Designing an antibody Fv against a MaoC-like domain-containing protein

Begin with an arginine near the C-terminus of the target, a MaoC-like domain-containing protein from Actinomycetota. Arginine offers a binder several kinds of chemistry at once: a positive charge, hydrogen-bond donors, and a long side chain with a flat tip against which other groups can lie. This one sits in a loop, where both the heavy and the light variable domain of our antibody meet it.

Target sequence: MSRRTFDSVSVGDTFGPTEVAVERETLVAYANASGDQNPIHQDEAFAKSVGLPDVIAHGMWTMGATSSVLVEWVGDPGAVLDIGTRFTKPVVVPVDGSAVTVTGVVKSADEETRSVLVDLTTVCGEDKVLGRCQARVALA

Starting design: VH: QVQLVQSGAEVKKPGASVKVSCKASGYTFIYYQTHWVRQAPGQGLEWMGYIKVVWGDIKYNEKFKGKATMTSDTSASTAYMELSSLRSDDTAVYYCARLNDDTYDFDYWGQGTTVTVSS VL: DIVMTQSPSTLSASVGDRVTITCKASQSVNKYVAWYQQKPGKAPKLLISDASSLQSGVPSRFSGSGSGTEFTLTISSLQPDDFATYFCQQNYSDYPTFGQGTKLEIK

The two are predicted to dock like this:
Amino acid sequence: MSRRTFDSVSVGDTFGPTEVAVERETLVAYANASGDQNPIHQDEAFAKSVGLPDVIAHGMWTMGATSSVLVEWVGDPGAVLDIGTRFTKPVVVPVDGSAVTVTGVVKSADEETRSVLVDLTTVCGEDKVLGRCQARVALA
Amino acid sequence: QVQLVQSGAEVKKPGASVKVSCKASGYTFIYYQTHWVRQAPGQGLEWMGYIKVVWGDIKYNEKFKGKATMTSDTSASTAYMELSSLRSDDTAVYYCARLNDDTYDFDYWGQGTTVTVSS
Amino acid sequence: DIVMTQSPSTLSASVGDRVTITCKASQSVNKYVAWYQQKPGKAPKLLISDASSLQSGVPSRFSGSGSGTEFTLTISSLQPDDFATYFCQQNYSDYPTFGQGTKLEIK
């Protein structure tokens, strides 16, 4: 995989929408690997008792899904210099599964560093699940 | 309809404590940050902190750390702020407000709770 | 802390006037500034999000502009209902801060 070239990118360029699936077993696996065993991610009855419609994905899973779409676009995980967001609405995961959809937009380009700022939009259905998600990306 | 309803006015003596409530309706309380903002008589607005239940997320303005304690009751869709060791300069109107999760400003406010601290 | 400085502190104007209130940030806050209106004895009311986005139900005579460190709120033709105190607020960071307020008074 080769890193996307700076000269191939213009401000206003977009990528996606790209869908990333999430299922109940995804949440169990993430809980085990991360050590975050909060029952809102695995126990449907508990999640409903605190007012959620169902179990929800971990916020960091959603961040990981979003960054993976960015990495696919740039072609090199080492090109992502930083990424930041606020967590907003949860990703609700019913028994049949769910998904997030990721879209990217190039907001600015820095000729001197050959880097771009990318705004990332991640939605679950109509819900925006990450807020002000932006990454700085070094291009070739 | 989105609404935040606060508890009534309080008159307290120095050294006492007070707990202000903020009951939310018309939206899913646990999805949103509930912020607290104070306004001393004749003064501007001063941000105190927030609570968001879904992520277990509480943040205080350093100025009020140790003075204010923010909690919630999810079954009642209610946020609370307790002020301890009250002094006369704690006299103010205390507002709760909902953070909009798209623009991150305060789109709905409680009516305010006046806390008066006098000897 | 990001300091928001409003000017003027008090503004006297007549019905029909065009008025402008400014807000300066101590560092760049992108477009992430809100404007609020507050009448005596009432909670603040959100007018403008993201420097220029008018809230639903806010009259079109209100407008906002700016980015980076300098922001303005403009009322194109002042109405009796507009005499109030106005606050800017940055929400660029998780630690929001308000300007000190501008009181708009009837001349």
């Amino acid at each position: 995989m080769s890193r996307r070239t700076f000269d191939s990118v213009s401000v206003g360029d977009t990528f996606g929408p790209t869908e990333v699936a999430v299922e109940r077993e995804t949440l169990v696996a993430y809980a085990n690997a991360s050590g975050d065993q909060n029952p809102i991610h695995q126990d449907e009855a508990f999640a409903k008792s605190v007012g959620l419609p169902d179990v929800i994905a971990h916020g960091m899973w959603t961040m990981g899904a979003t960054s993976s779409v960015l990495v696919e676009w740039v072609g090199d995980p080492g090109a992502v210099l930083d990424i930041g967001t606020r967590f907003t609405k949860p990703v609700v995961v019913p028994v049949d599964g769910s998904a997030v959809t990721v879209t990217g937009v190039v907001k600015s380009a820095d000729e001197e560093t050959r880097s771009v700022l990318v705004d990332l939009t991640t939605v679950c259905g109509e819900d925006k699940v990450l807020g002000r998600c932006q990454a700085r990306v070094a291009l070739a | 309809q989105v609404q935040l309803v606060q508890s009534g006015a309080e008159v307290k003596k120095p050294g006492a404590s007070v707990k202000v409530s903020c009951k939310a309706s018309g939206y899913t309380f646990i999805y949103y940050q509930t912020h607290w903002v104070r306004q001393a008589p004749g003064q501007g607005l001063e941000w105190m902190g927030y609570i968001k239940v879904v992520w277990g997320d509480i943040k205080y303005n350093e100025k009020f750390k140790g003075k204010a304690t923010m909690t919630s009751d999810t079954s009642a869709s209610t946020a609370y702020m307790e002020l301890s060791s009250l002094r006369s300069d704690d006299t103010a109107v205390y507002y709760c407000a909902r953070l909009n999760d798209d623009t991150y400003d305060f789109d709905y406010w409680g009516q305010g709770t006046t806390v008066t601290v006098s000897s | 802390d990001i300091v928001m400085t409003q000017s003027p502190s008090t503004l006297s104007a007549s019905v029909g006037d065009r008025v402008t209130i400014t807000c300066k940030a101590s560092q760049s806050v992108n477009k992430y500034v809100a404007w609020y209106q507050q009448k005596p004895g009432k909670a603040p009311k959100l007018l403008i999000s993201d420097a220029s986005s008018l809230q639903s139900g806010v009259p079109s005579r209100f407008s906002g502009s700016g980015s980076g460190t300098e922001f303005t709120l403009t009322i194109s033709s002042l109405q009796p209902d507009d005499f109030a105190t106005y606050f800017c607020q940055q929400n660029y960071s998780d630690y929001p801060t308000f300007g000190q307020g501008t009181k708009l008074e009837i001349k």

Binder residues carry the prefix H: for the heavy chain or L: for the light chain, and residues without a prefix belong to the target. Numbering runs sequentially along each chain, without an antibody numbering scheme. Every structure and every change in binding described here is computed, not measured.

Our arginine is R132. In the starting model, CDR-H3 and the light chain gather around it and a second arginine, R86. CDR-H2 and CDR-H3 address the loop residues F87, T88 and K89, while CDR-H1 reaches G51, L52 and P90. Each variant is made from the working design, meaning the best design so far, and is compared with it.

1. The edits are H:D102N and H:Y104K, both in CDR-H3. H:D102 only grazes K128, while the ring of H:Y104 lies against R86, T88 and R132. In the prediction, this variant behaves as a severely compromised binder, and the working design stays as it is. No reliable pose emerges, so we cannot describe new contacts. A plausible reading is that lysine removes a broad packing surface and brings a positive charge between two arginines, but the loss of the negative charge near K128 may also contribute.

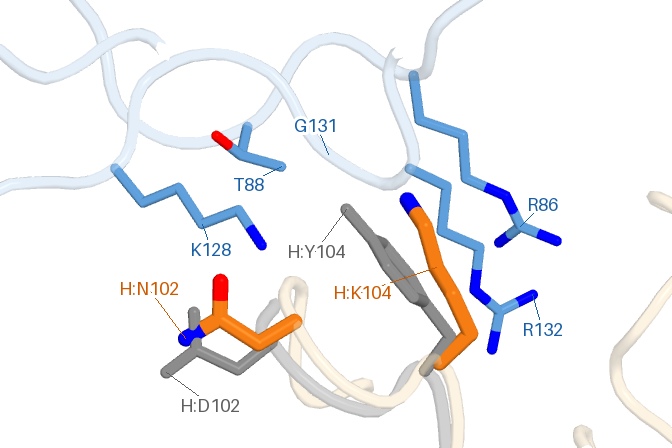
H:Y104K and H:D102N are laid onto the earlier design's pose, with old side chains in gray, new ones in orange, and target residues R86, T88, K128, G131 and R132 in blue. In every panel, a dashed line is a polar contact in that particular model; a bond that most other predictions lack is treated as absent in the text.

2. The edit H:D101T changes a CDR-H3 aspartate that rests against T88 and forms a salt bridge with K89. The resulting binder is predicted to be a hit comparable to the working design, and the edit is not kept. Threonine touches T88 and K89 without the charge pairing. Elsewhere, H:Y31 gains contact with P53, while the hydrogen bonds from H:K52 to the T88 backbone and from the L:S93 backbone to R86 disappear. The salt bridge seems dispensable, perhaps because pairing the charges barely repays the cost of taking them out of water.

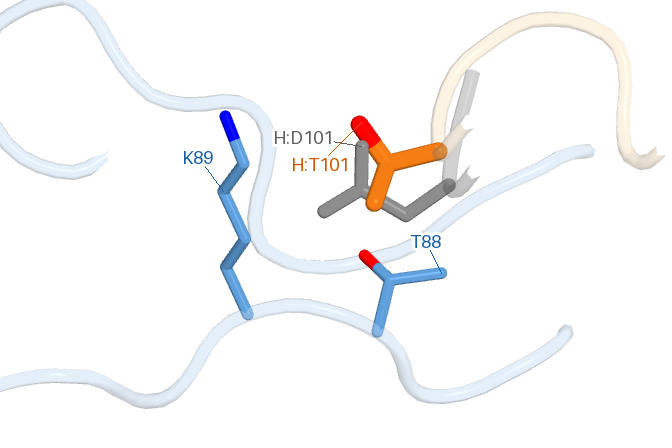
H:D101T is shown with target residues T88 and K89.

3. The edit L:D94W replaces a CDR-L3 aspartate that forms a salt bridge with R86. For the modelled complex, this is an affinity-neutral change, and it is not carried forward. Tryptophan makes only glancing contact with R86, and in the heavy chain H:W55 picks up contact with P90. Either this salt bridge contributes little, or the new packing offsets its loss.

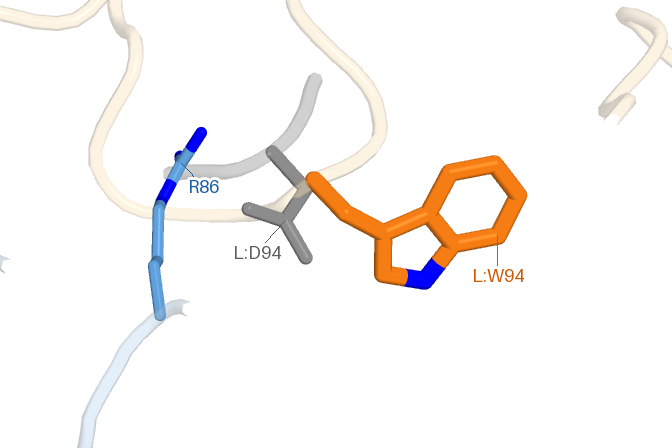
L:D94W is shown with target residue R86.

4. The edit H:T28Q lengthens a polar CDR-H1 side chain that has no persistent contact with the target. The variant is expected to show binding on par with the working design, which remains unchanged. Glutamine does not engage the target either, and H:D101 loses its packing against T88. Belonging to a CDR does not by itself put a residue in the interface.

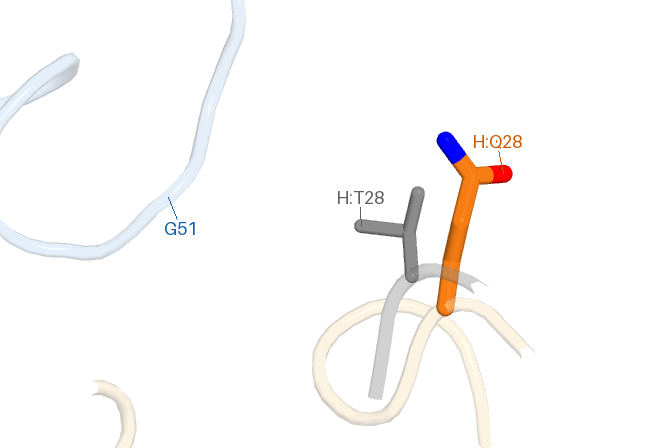
H:T28Q is shown with target residue G51.

5. The edits are H:G56S in CDR-H2 and L:D94E in CDR-L3. The glycine makes no lasting contact with the target, and the aspartate pairs with R86. If both edits are introduced, binding is predicted to improve, so this variant becomes the working design. Serine also stays clear of the target, and glutamate only brushes R86. The gains appear at the serine's neighbour, H:W55, which now hydrogen-bonds to the T88 backbone and lies against P90. Replacing a flexible glycine may steady the loop that presents this tryptophan, although this variant alone cannot divide the credit between the edits.

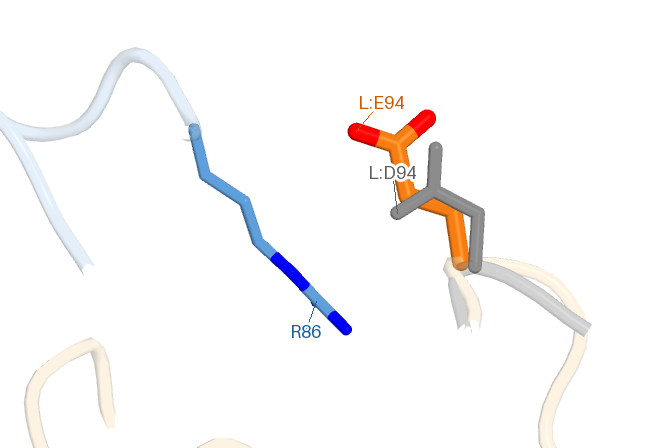
L:D94E is shown with target residue R86.

6. The edits H:Y104K and L:Y32N change a tyrosine in each chain. H:Y104 contacts R86, T88 and R132, and L:Y32, in CDR-L1, leans on R132. The computed variant behaves as a far poorer binder and is set aside. Its pose is too uncertain to interpret. Both variants containing H:Y104K fare very badly, which fits repulsion between lysine and the arginines. Neither isolates that edit, however, and here R132 loses its light-chain aromatic partner as well.

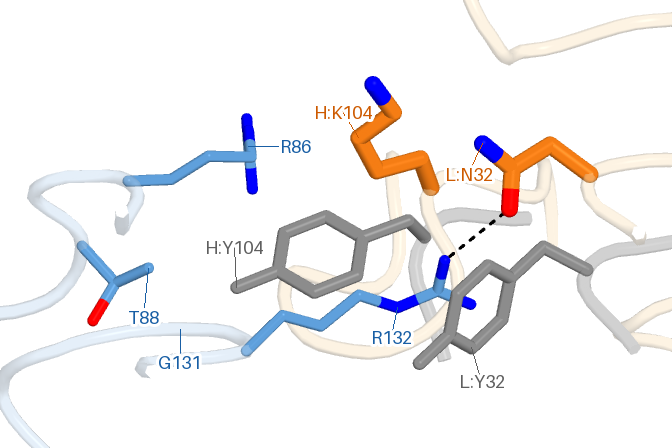
H:Y104K and L:Y32N are shown with target residues R86, T88, G131 and R132.

7. The edit L:N91Q extends a CDR-L3 asparagine whose backbone hydrogen-bonds to R86 and R132 and whose side chain also bonds to R132. The prediction is a hit of similar strength to the working design, so asparagine stays. Glutamine retains only the backbone bond to R132, and H:K52 loses its bond to the F87 backbone. The contacts do not explain why these losses cost so little.

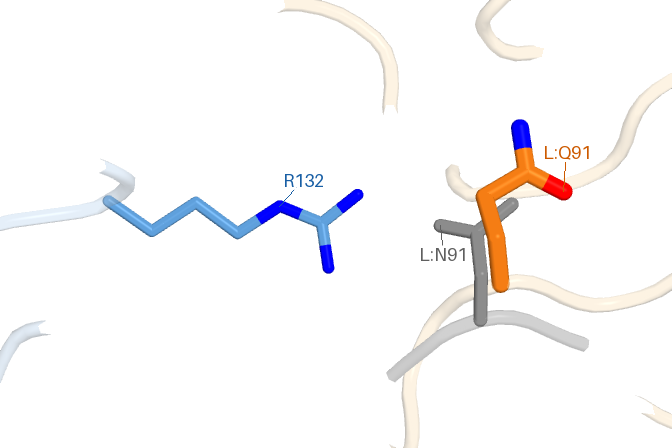
L:N91Q is shown with target residue R132.

8. The edit L:S93G removes the side chain of a CDR-L3 serine that hydrogen-bonds to R86 through its backbone. In the computed complex, the change is neutral for affinity, and it is not adopted. Glycine makes the same bond. Because the interaction belongs to the main chain, the serine hydroxyl probably has little to add.

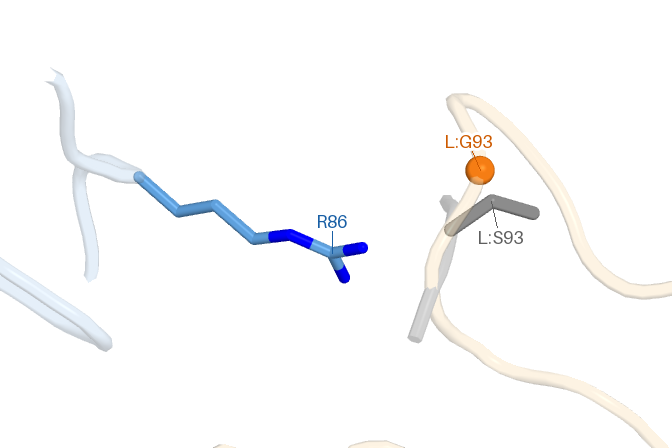
L:S93G is shown with target residue R86.

9. The edit H:Y104F takes the hydroxyl off the CDR-H3 ring that sits against R86, T88 and R132. The variant is expected to show stronger binding than the working design and takes its place. Phenylalanine keeps those contacts and adds G131, although the backbones of L:Y92 and L:S93 lose hydrogen bonds to R86. The likely explanation is that the ring supplies the useful packing, and that without the hydroxyl it fits more closely or sheds water more easily.

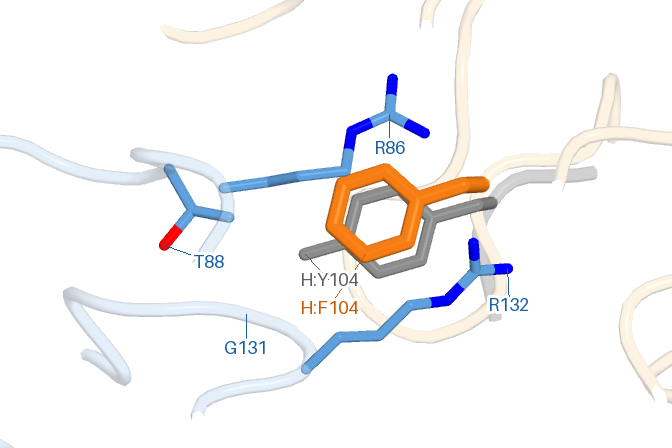
H:Y104F is shown with target residues R86, T88, G131 and R132.

10. The edit H:D57S removes a negative charge from a CDR-H2 position with no stable target contact. If it is introduced, predicted binding stays about the same, and the working design keeps its aspartate. Serine finds no partner on the target either. This position presumably lies too far from the target's basic residues for its charge to matter much.

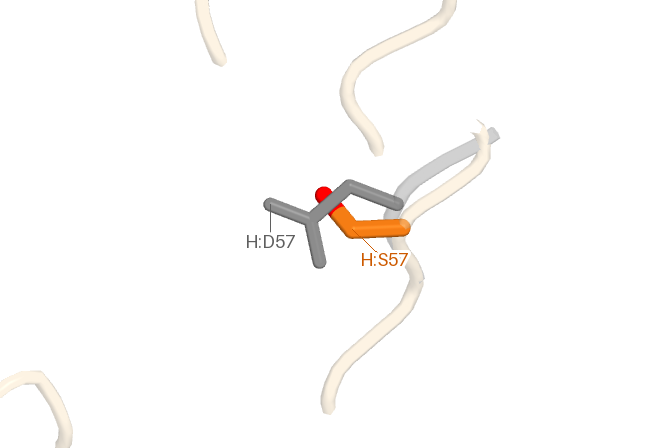
H:D57S is shown with no target residue close enough to be drawn.

11. The edit H:Y32N shortens a CDR-H1 tyrosine that, in the working design, hydrogen-bonds to K89. This variant is modelled as a compromised binder, so tyrosine is retained. Asparagine makes no sustained contact with the target. Its amide can form hydrogen bonds, but probably cannot span the distance that the tyrosine ring covers. A polar group needs the reach as well as the chemistry.

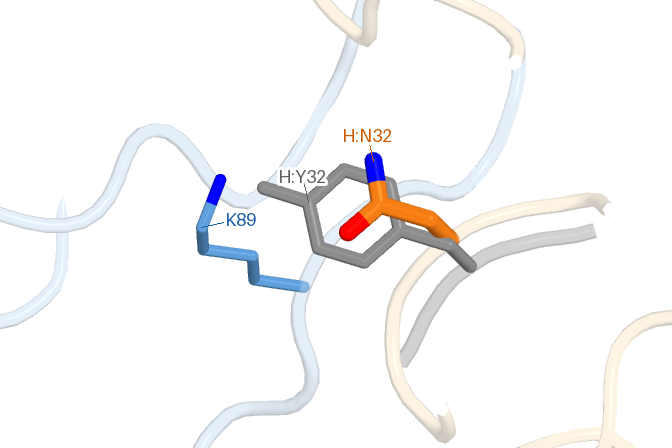
H:Y32N is shown with target residue K89.

12. The edit L:E94D restores the starting residue at a CDR-L3 position where glutamate just skims R86. For the complex, this is predicted to be an affinity-neutral change, and glutamate stays. Aspartate now only skims R86 too, without its earlier salt bridge, and H:Y32 gains packing against K89. Since the two acids are interchangeable in this background, we can infer that H:G56S is the likelier source of the gain in variant 5.

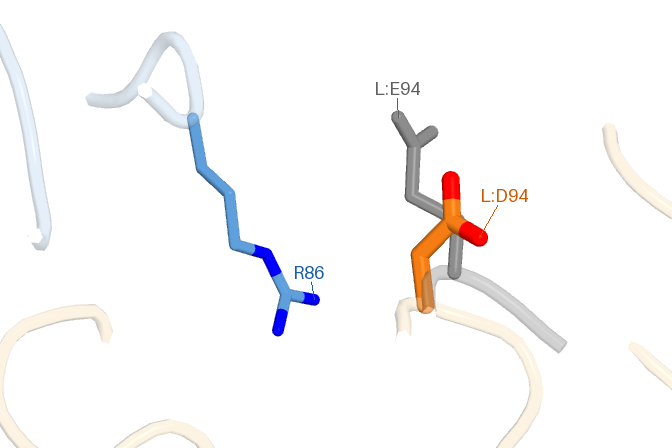
L:E94D is shown with target residue R86.

13. The edits H:I30V and H:Y31V shrink adjacent CDR-H1 side chains. In the working design, the isoleucine contacts G51 and L52, and the tyrosine rests on P90. The binder with both edits is computed to be a comparable hit, and neither is kept. H:V30 touches V50 and G51, H:V31 still meets P90, and H:Y32 gains packing against K89. Smaller nonpolar groups can apparently serve at this edge of the site, at least in combination.

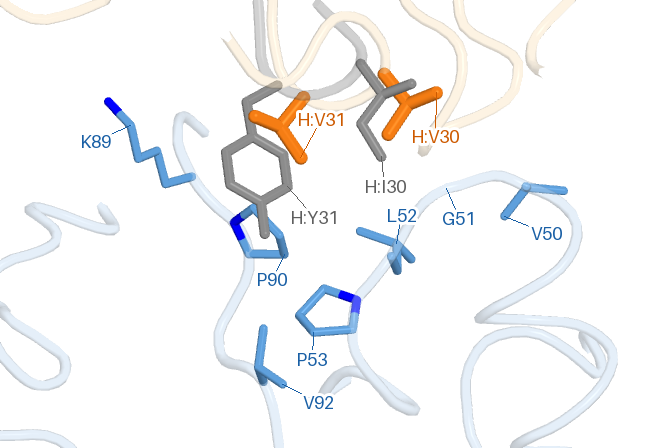
H:I30V and H:Y31V are shown with target residues including V50, G51, L52 and P90.

14. The edit H:Y31L puts leucine in place of the same tyrosine that rests on P90. In the modelled complex, this is an affinity-reducing change, and the working design is unaltered. Leucine still touches P90, so the contacts do not account for the loss. Nor can we say that a ring is required, since valine is tolerated alongside H:I30V. The different branching of leucine may fit less well, or the neighbouring edit may compensate in variant 13.

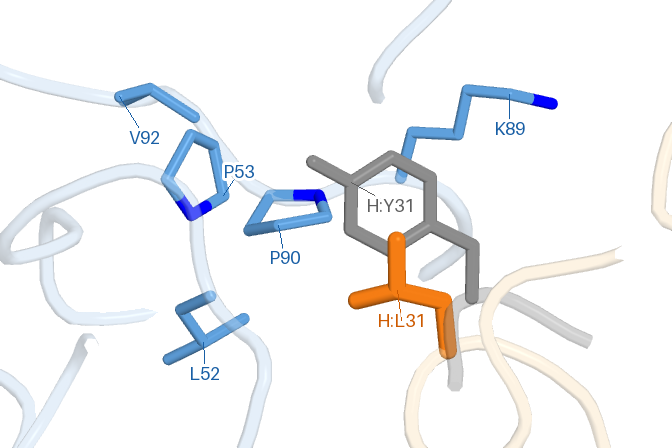
H:Y31L is shown with target residues L52, P53, K89, P90 and V92.

15. The edits L:Y92Q and L:S93N place two amides in CDR-L3. At this stage, the tyrosine has only marginal contact with R132, as does the serine with R86. The variant is expected to bind about as well as the working design and is not carried forward. Glutamine lightly touches both arginines, and the asparagine backbone hydrogen-bonds to R86. Recovering that bond brings no evident benefit, which suggests that these positions play a minor part.

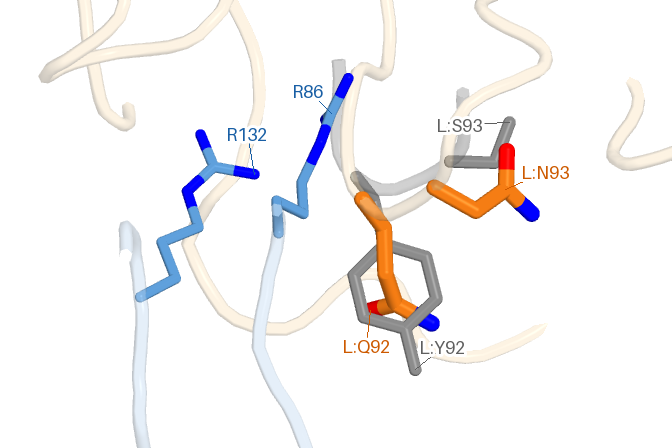
L:Y92Q and L:S93N are shown with target residues R86 and R132.

16. The edits are H:Y32N and H:F104I. The tyrosine hydrogen-bonds to K89, and the phenylalanine lies among R86, T88, G131 and R132. If both are introduced, binding is predicted to weaken greatly, so neither is kept. Asparagine again loses K89, while isoleucine holds the arginines but gives up T88 and G131. H:K52 also loses its bond to the T88 backbone. New contacts, from H:Y31 to P53 and from the L:Y92 and L:S93 backbones to R86, do not make up the difference. The drop exceeds that for H:Y32N alone, suggesting that a branched aliphatic side chain is a poor substitute for the flat ring.

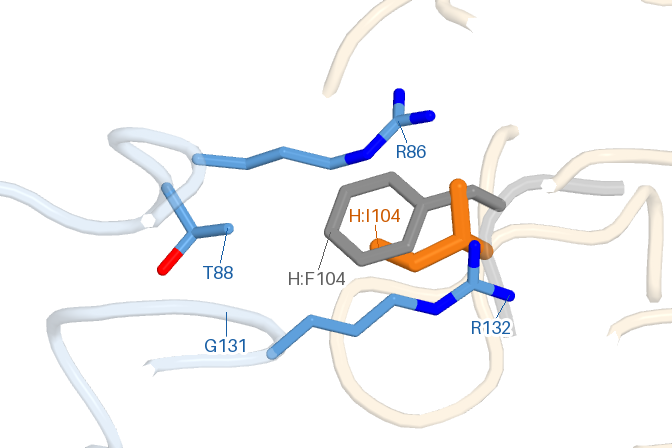
H:F104I is shown with target residues R86, T88, G131 and R132.

17. The edit H:K52F replaces a CDR-H2 lysine that hydrogen-bonds to the T88 backbone. In the prediction, the variant behaves as an improved binder, and it becomes the working design. Phenylalanine gives up the hydrogen bond and settles against F87 and T88. Burying nonpolar surface here is probably worth more than that bond, and removing a positive charge from beside a basic stretch of the target may help too.

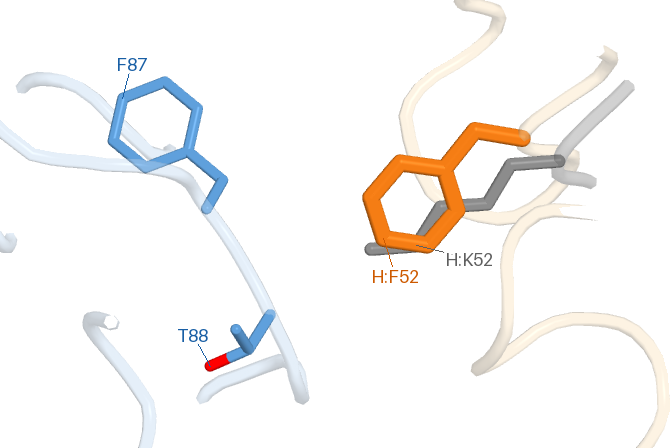
H:K52F is shown with target residues F87 and T88.

The best design overall is variant 17, which carries H:K52F, H:G56S, H:Y104F and L:D94E. Its predicted binding is far better than that of the starting design, and its interface is modelled with confidence.

Final design: VH: QVQLVQSGAEVKKPGASVKVSCKASGYTFIYYQTHWVRQAPGQGLEWMGYIFVVWSDIKYNEKFKGKATMTSDTSASTAYMELSSLRSDDTAVYYCARLNDDTFDFDYWGQGTTVTVSS VL: DIVMTQSPSTLSASVGDRVTITCKASQSVNKYVAWYQQKPGKAPKLLISDASSLQSGVPSRFSGSGSGTEFTLTISSLQPDDFATYFCQQNYSEYPTFGQGTKLEIK

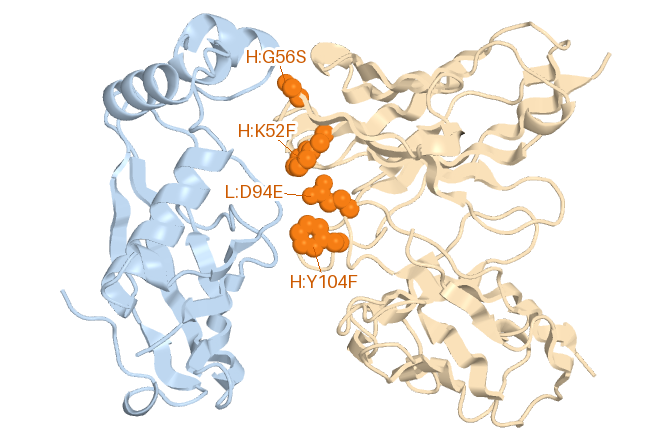
The whole final complex is shown with the target in pale blue, the binder in pale orange, and the side chains that differ from the start as orange spheres.

What does this target want from a binder? Although the site is rich in arginine and lysine, the predictions chiefly favor aromatic packing. They prefer phenylalanine to tyrosine at H:104, among R86, T88, G131 and R132, and phenylalanine to lysine at H:52, against F87 and T88. They also favor a side chain at H:32 long enough to hydrogen-bond to K89, as tyrosine does, and probably serine over glycine at H:56. The adjacent H:W55, never itself varied, contacts I56, G59, F87 and P90 in the final model and bonds to the T88 backbone.

Around this core, H:I30, H:Y31 and H:V54 cover G51, L52 and P90, while H:T103, L:Y32 and L:N91 hold R132. H:D101 and H:D102 pair with K89 and K128, though threonine serves about as well at H:101 in the starting background. The substitutions tried at H:28, H:57 and L:91 through L:94 appear to matter little to predicted binding.

The predictions argue against asparagine at H:32 and leucine at H:31 and, on the evidence of paired edits, against lysine or isoleucine at H:104. Above all, they favor flat, uncharged rings laid against the loop from R86 to P90 and against R132.